# Side-chain changes in a nanobody directed at the co-chaperone YbbN

The site on the co-chaperone YbbN posed a mixed chemical problem: its largely helical surface placed leucines and a phenylalanine among arginines and aspartates. A binder had to cover nonpolar groups while accommodating charges of both signs. All structures and effects on binding described here were computed, not measured.

Target sequence: MQAYKNVLSDDPGNTEARLGLAQAELLQRVQDADPQRVRVEAAEKPGDAQAQIAAADLDLVGGHVDDAFGRLIQTVQRTAGDDRDAVRLRLLELFEVVGADDPRVTAARRALARALF

Starting nanobody (VHH) sequence: EVQLLESGGGEVQPGGSLRLSCAASGFNFRDWAMSWYRQAPGKQREWVSIINLRGGTKYAESVKGRFTISRDNAKNTLYLQMSSLRAEDTAVYYCARVIFDDIDEVDEDDIDYWGQGTLVTVKP

Predicted starting complex, target first:
């Protein structure tokens, strides 16, 4: 993780370092999480940005990409202000992890734009 | 309310320099990619440059090496330093807020807010 941060300090537009950092940060968050607690809190708190973000991280690492994207897009629709910005930024990070050329990312980018407009 | 207010436009001689500013308010500026566009009289609006939220930049080929985009997150301000100006750079310049953070593809459909514009005139 620190090696990627060092590259980005010198070259903020470096695509490989940005991807590597996003992947490492995602894996760290999921490794530190209690999956059962995360899923229970997300189910109990549909409007809680951080609860939904944590659940989307699990969805993505588990290979459920469309579920992760759909969850966060619905959360954008239910939130405002700083919470909405946090959900948007996490979704953009997850787009990076999956890859810009993936059709699921293409579809979710358009859905995100519709949810923001 | 999101507001983007450009300034710094004016008349300049060929080969001259100008620095445009865009004061942003009503949103968390550091969390958004920002872009410059321009529209010359009688032409379609065209992309000039983008800066992502981590400082990565990209430029249109017509301005590469002459224009520098930058941002000051503490002042919520976007800048465009223009040098070696030519008559073809005469246009209204617009500050734009970009929904996405990638700099490899820049699409006007990804702009959710536009500034009012500032006129740059490069004298013949």
């Amino acid at each position: 993780m620190q090696a990627y941060k060092n590259v980005l300090s010198d070259d903020p537009g470096n695509t490989e370092a940005r991807l590597g950092l996003a992947q490492a940060e995602l894996l760290q968050r999921v490794q530190d999480a209690d999956p059962q607690r995360v899923r229970v809190e997300a189910a109990e708190k549909p409007g809680d940005a951080q609860a939904q973000i944590a659940a989307a991280d699990l969805d993505l690492v588990g290979g459920h990409v469309d579920d992760a994207f759909g969850r966060l897009i619905q959360t954008v629709q239910r939130t405002a202000g700083d919470d909405r910005d946090a959900v948007r930024l996490r979704l953009l990070e997850l787009f990076e992890v999956v890859g810009a050329d993936d059709p699921r990312v293409t579809a979710a980018r358009r859905a995100l734009a519709r949810a923001l407009f | 309310e999101v507001q983007l207010l450009e300034s710094g436009g004016g008349e300049v001689q060929p080969g001259g320099s100008l620095r445009l500013s865009c004061a942003a308010s009503g949103f968390n500026f550091r969390d958004w990619a920002m872009s410059w566009y321009r529209q010359a009289p009688g032409k379609q609006r065209e992309w000039v440059s983008i800066i992502n939220l981590r400082g990565g930049t990209k430029y249109a080929e017509s301005v590469k090496g002459r224009f520098t985009i930058s941002r000051d997150n503490a002042k919520n301000t976007l800048y465009l330093q223009m040098s070696s100006l030519r008559a073809e750079d005469t246009a209204v310049y617009y500050c734009a807020r970009v929904i996405f953070d990638d700099i490899d593809e820049v699409d006007e459909d990804d702009i959710d807010y536009w500034g009012q514009g500032t006129l740059v005139t490069v004298k013949p």

Numbering is sequential along each chain and follows no antibody scheme. Each step altered the parent sequence, the best design up to that point, and was ranked against it.

## Trp32 to Tyr and Phe100 to Glu

In the starting binder, Trp32 in CDR1 lay against target Arg88, and Phe100 in CDR3 contacted target Leu92, Arg109 and Leu112. Changing them to Tyr and Glu, respectively, ranked lower, so the parent sequence stayed. The variant could not be placed reliably. A carboxylate may have been unfavorable among leucines, but neither change was isolated.

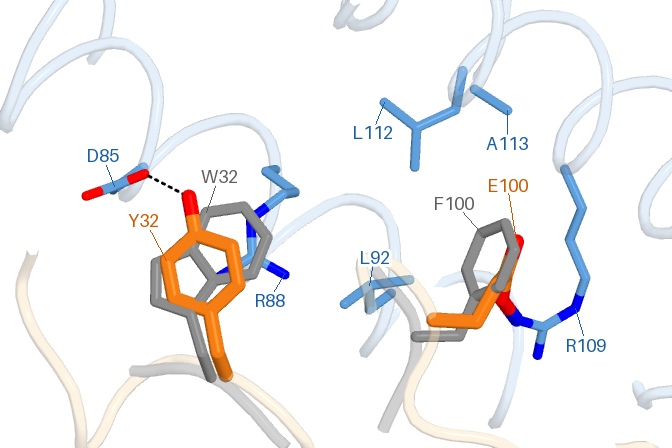
Trp32 to Tyr and Phe100 to Glu, with old side chains gray, new ones orange and target residues, including Arg88, Leu92 and Arg109, blue. Dashes in these pictures mark polar contacts in a single prediction; the discussion ignores those that don't recur across predictions.

## Trp32 to Asp

This step replaced the indole resting on target Arg88 with a short acid. The variant ranked lower and was dropped. No dependable binding geometry emerged; possibly, attraction to Arg88 could not offset the lost ring and the proximity of target Asp85.

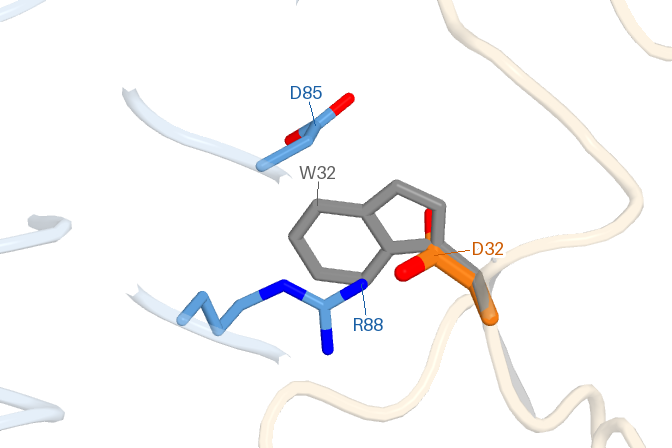
Trp32 to Asp, superimposed on the parent's pose, with target Asp85 and Arg88.

## Asp101 to Val

Binder Asp101 in CDR3, which formed a salt bridge with target Arg18, became Val. The change was expected to reduce affinity and was not kept. Valine cannot form that ion pair, a plausible cause, although the modelled complex was uncertain.

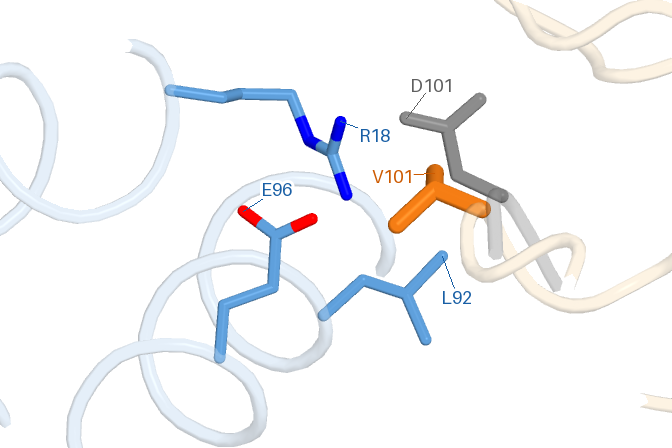
Asp101 to Val, with target Arg18, Leu92 and Glu96.

## Asp31 to Asn

Binder Asp31 in CDR1 sat near target Asp85, touched Leu89 and made a backbone hydrogen bond with Arg88. With Asn here, the design ranked far higher and became the parent sequence. Asn31 kept the Arg88 and Leu89 contacts while packing against Asp85 and hydrogen bonding to it; binder Leu53 also reached Leu89. The gain probably came from replacing repulsion between two acids with a hydrogen bond, at almost constant side-chain size.

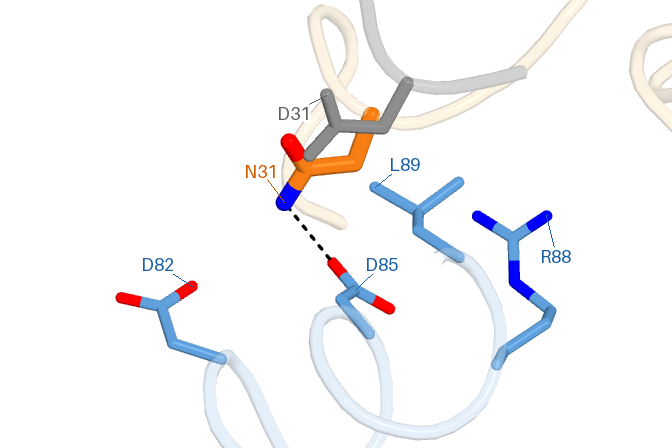
Asp31 to Asn, with target Asp82, Asp85, Arg88 and Leu89.

## Trp32 to Tyr and Gly56 to Ala

Binder Trp32 rested on target Arg88, while Gly56 in CDR2 grazed target Pro12 and Gly13. The double change ranked higher, and both substitutions were carried forward. Tyr32 retained Arg88 and added packing and a hydrogen bond with Asp85. Ala56 settled against Pro12, and binder Arg54 against target Arg18. The new hydroxyl, the new methyl group or both may have helped.

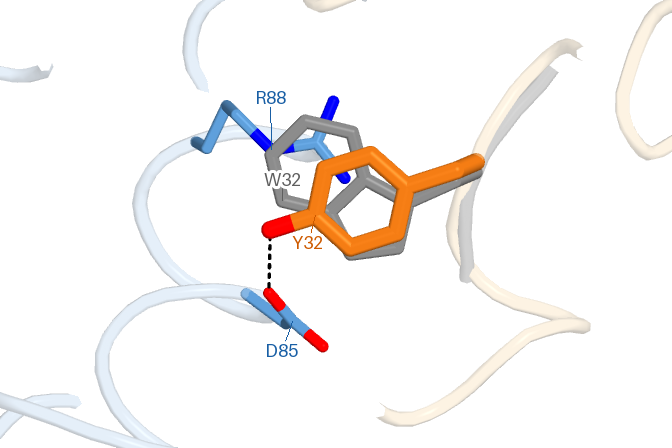
Trp32 to Tyr, with target Asp85 and Arg88.

## Tyr32 to Thr and Leu53 to Tyr

Binder Tyr32 spanned target Asp85 and Arg88, and Leu53 in CDR2 met target Leu89. Replacing both was expected to reduce affinity greatly, and the parent sequence stood. The new contacts could not be assigned with confidence. Threonine may have been too short to stand in for tyrosine, or the ring at position 53 too bulky.

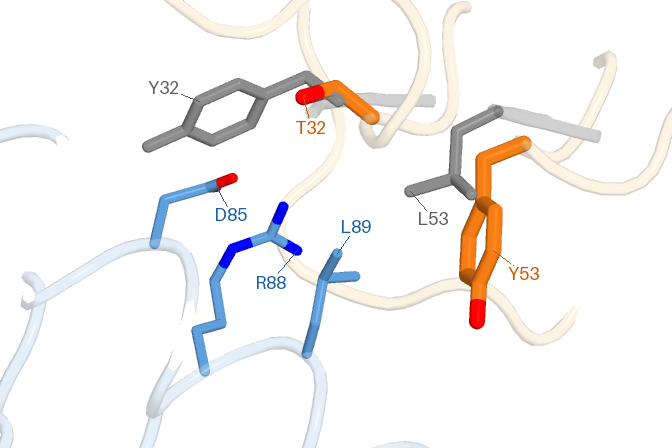
Tyr32 to Thr and Leu53 to Tyr, with target Asp85, Arg88 and Leu89.

## Lys58 to Asn and Phe100 to Thr

Binder Lys58 had no consistent target contact, whereas Phe100 now lay against target Leu92 and Arg109. This variant ranked far lower and was discarded. Asn58 likewise found no partner, and Thr100 kept only Leu92. Binder Asp102 lost its salt bridge to Arg109, Ile99 its contact with target Phe117, and Tyr32 its packing on Asp85. Removal of the phenyl ring, which may have helped seat CDR3, was the likelier cause.

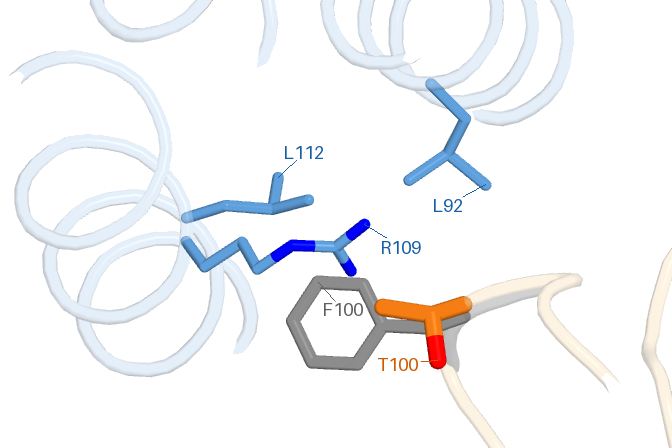
Phe100 to Thr, with target Leu92, Arg109 and Leu112.

## Tyr32 to Ile and Asp101 to Glu

In the parent sequence, Tyr32 engaged target Asp85 and Arg88, and Asp101 paired with target Arg18. A large fall in rank followed the two changes, and neither was retained. The binder's placement was unresolved. Isoleucine lacks the ring and hydroxyl, and glutamate holds its charge farther out, so either could have contributed.

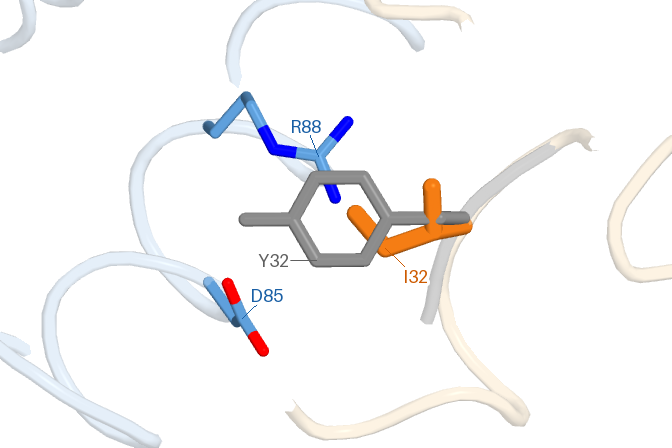
Tyr32 to Ile, superimposed on the parent's pose, with target Asp85 and Arg88.

## Phe100 to Gly and Ile103 to Val

This step removed the binder ring touching target Leu92 and Arg109 and shortened Ile103, which had no stable target contact. The design ranked far lower and was set aside. Gly100 only brushed Leu92, and Val103 remained unengaged. Binder Tyr32, Arg54 and Ile99 lost packing with target Asp85, Arg18 and Phe117, respectively. Lost nonpolar surface and a more flexible loop were plausible causes, though the changes were not separated.

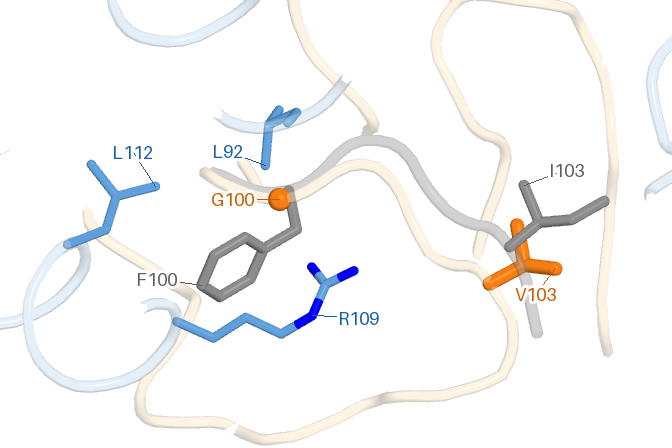
Phe100 to Gly and Ile103 to Val, with target Leu92, Arg109 and Leu112.

## Ile111 to Val

Binder Ile111 in CDR3 made only glancing contact with target Phe117. Valine left the rank essentially unchanged and was not adopted. Its contact was equally marginal, suggesting that the extra carbon mattered little.

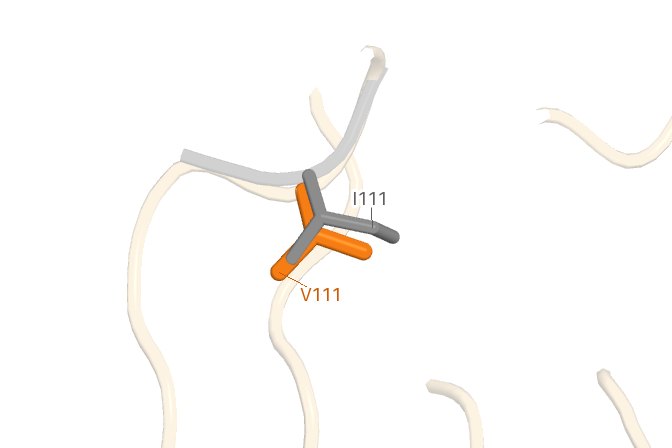
Ile111 to Val, with no target residue near enough to be drawn.

## Tyr32 to Arg

Arginine replaced the binder tyrosine that hydrogen bonded to target Asp85 and leaned on Arg88. Predicted affinity fell sharply, so Tyr32 stayed. Arg32 still touched Arg88 but no longer engaged Asp85, which instead bonded to binder Asn28. Adjacent positive charges probably compounded the loss of the tyrosine contacts.

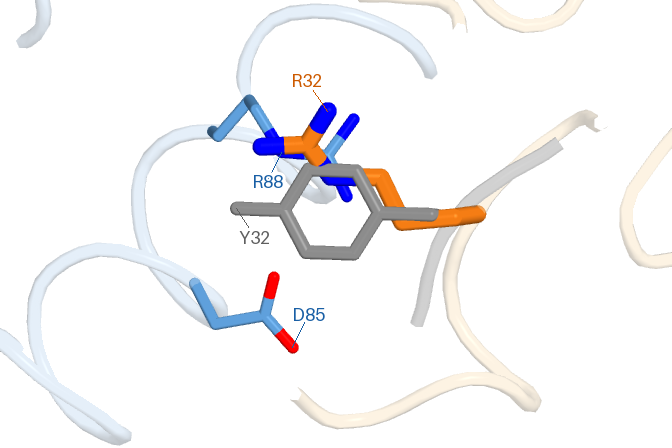
Tyr32 to Arg, with target Asp85 and Arg88.

## Leu53 to Ile

Binder Leu53, which rested against target Leu89, was exchanged for its isomer. The change was expected to enhance affinity and entered the parent sequence. Ile53 scarcely reached Leu89, while binder Phe100 regained contact with target Leu112. A small shift in seating was possible, but the local contacts did not explain the gain.

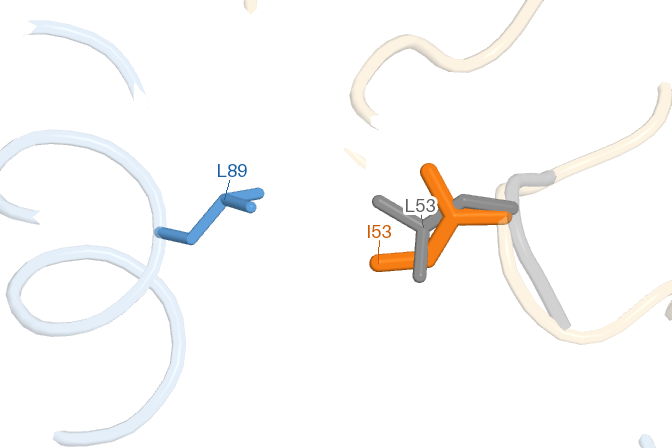
Leu53 to Ile, with target Leu89.

## Asp112 to Phe

Binder Asp112 in CDR3 lay against target Phe117. With Phe in its place the design ranked lower, and Asp was kept. The ring contacted target Leu116 and Phe117, and binder Asp110 gained a salt bridge to target Arg109, but binder Ile99 lost Leu116. The added bulk may have displaced a better-fitting contact.

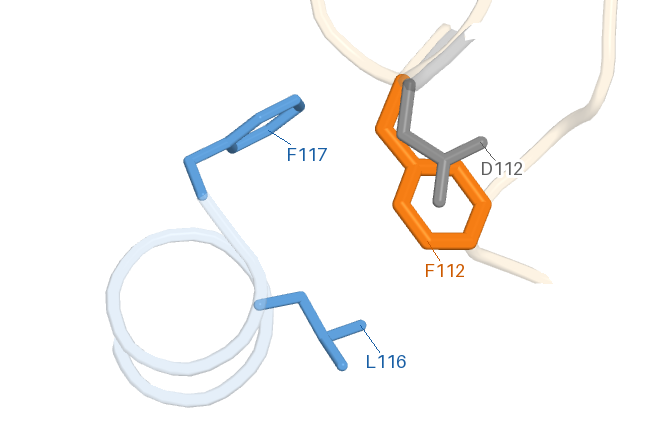
Asp112 to Phe, with target Leu116 and Phe117.

## Asn31 to Pro and Arg54 to Lys

Binder Asn31 contacted target Asp85, Arg88 and Leu89, and Arg54 lay against target Arg18 despite their like charges. The double variant ranked far lower and was rejected. Pro31 preserved the packing and backbone bond, but positions 31 and 32 both lost their hydrogen bonds to Asp85, and Tyr32 its packing there. Lys54 merely skimmed target Pro12. New links from binder Asn28 to Asp85 and Asp110 to Arg109 apparently did not compensate; either change could have been responsible.

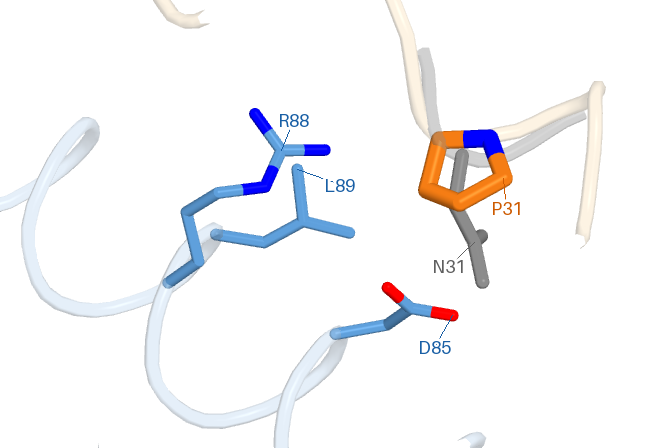
Asn31 to Pro, with target Asp85, Arg88 and Leu89.

## Asn31 to Phe

Phenylalanine replaced the binder amide that hydrogen bonded to target Asp85 beside Leu89. This ranked lower, leaving the parent sequence in place. Phe31 touched both residues and kept the backbone bond with Arg88, but could not hydrogen bond to Asp85. Binder Asn28 bonded to that acid instead, while Tyr32 stopped packing against it. Nonpolar bulk seemed a poor substitute for the amide.

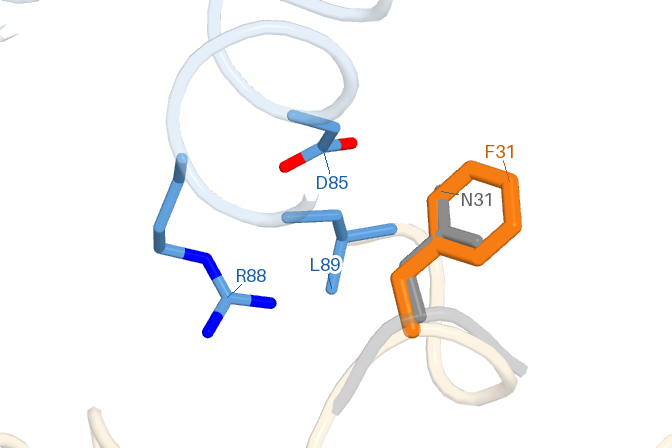
Asn31 to Phe, with target Asp85, Arg88 and Leu89.

## Combined changes: Asp31 to Asn, Trp32 to Tyr, Leu53 to Ile and Gly56 to Ala

The best design carried these four changes, ranked far higher than the start and had a confidently predicted interface.

Final sequence: EVQLLESGGGEVQPGGSLRLSCAASGFNFRNYAMSWYRQAPGKQREWVSIINIRGATKYAESVKGRFTISRDNAKNTLYLQMSSLRAEDTAVYYCARVIFDDIDEVDEDDIDYWGQGTLVTVKP

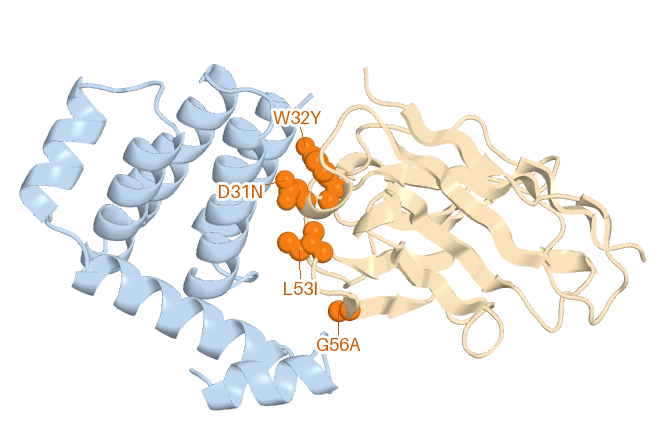
The final complex, with the target pale blue, the binder pale orange and side chains differing from the start as orange spheres.

The predictions favored neutral hydrogen-bond donors facing target Asp85 and Arg88: a compact amide at binder position 31 and an aromatic ring with a hydroxyl at 32. In CDR2 they favored Ile53 and Ala56, although Ala56 and Tyr32 were adopted only as a pair. In CDR3, large nonpolar side chains carried the interface, with Ile99 on target Ala113, Leu116 and Phe117, and Phe100 on target Leu92, Arg109 and Leu112. Binder Asp102 supplied an acid for Arg109, and Asp101 appeared worth keeping, though its salt bridge was absent from the final model.

The predictions disfavored an acid or a nonpolar residue at binder position 31, either charge at 32 and a bulky ring at 112. Small or acidic residues at 100, tested only alongside other changes, also ranked lower.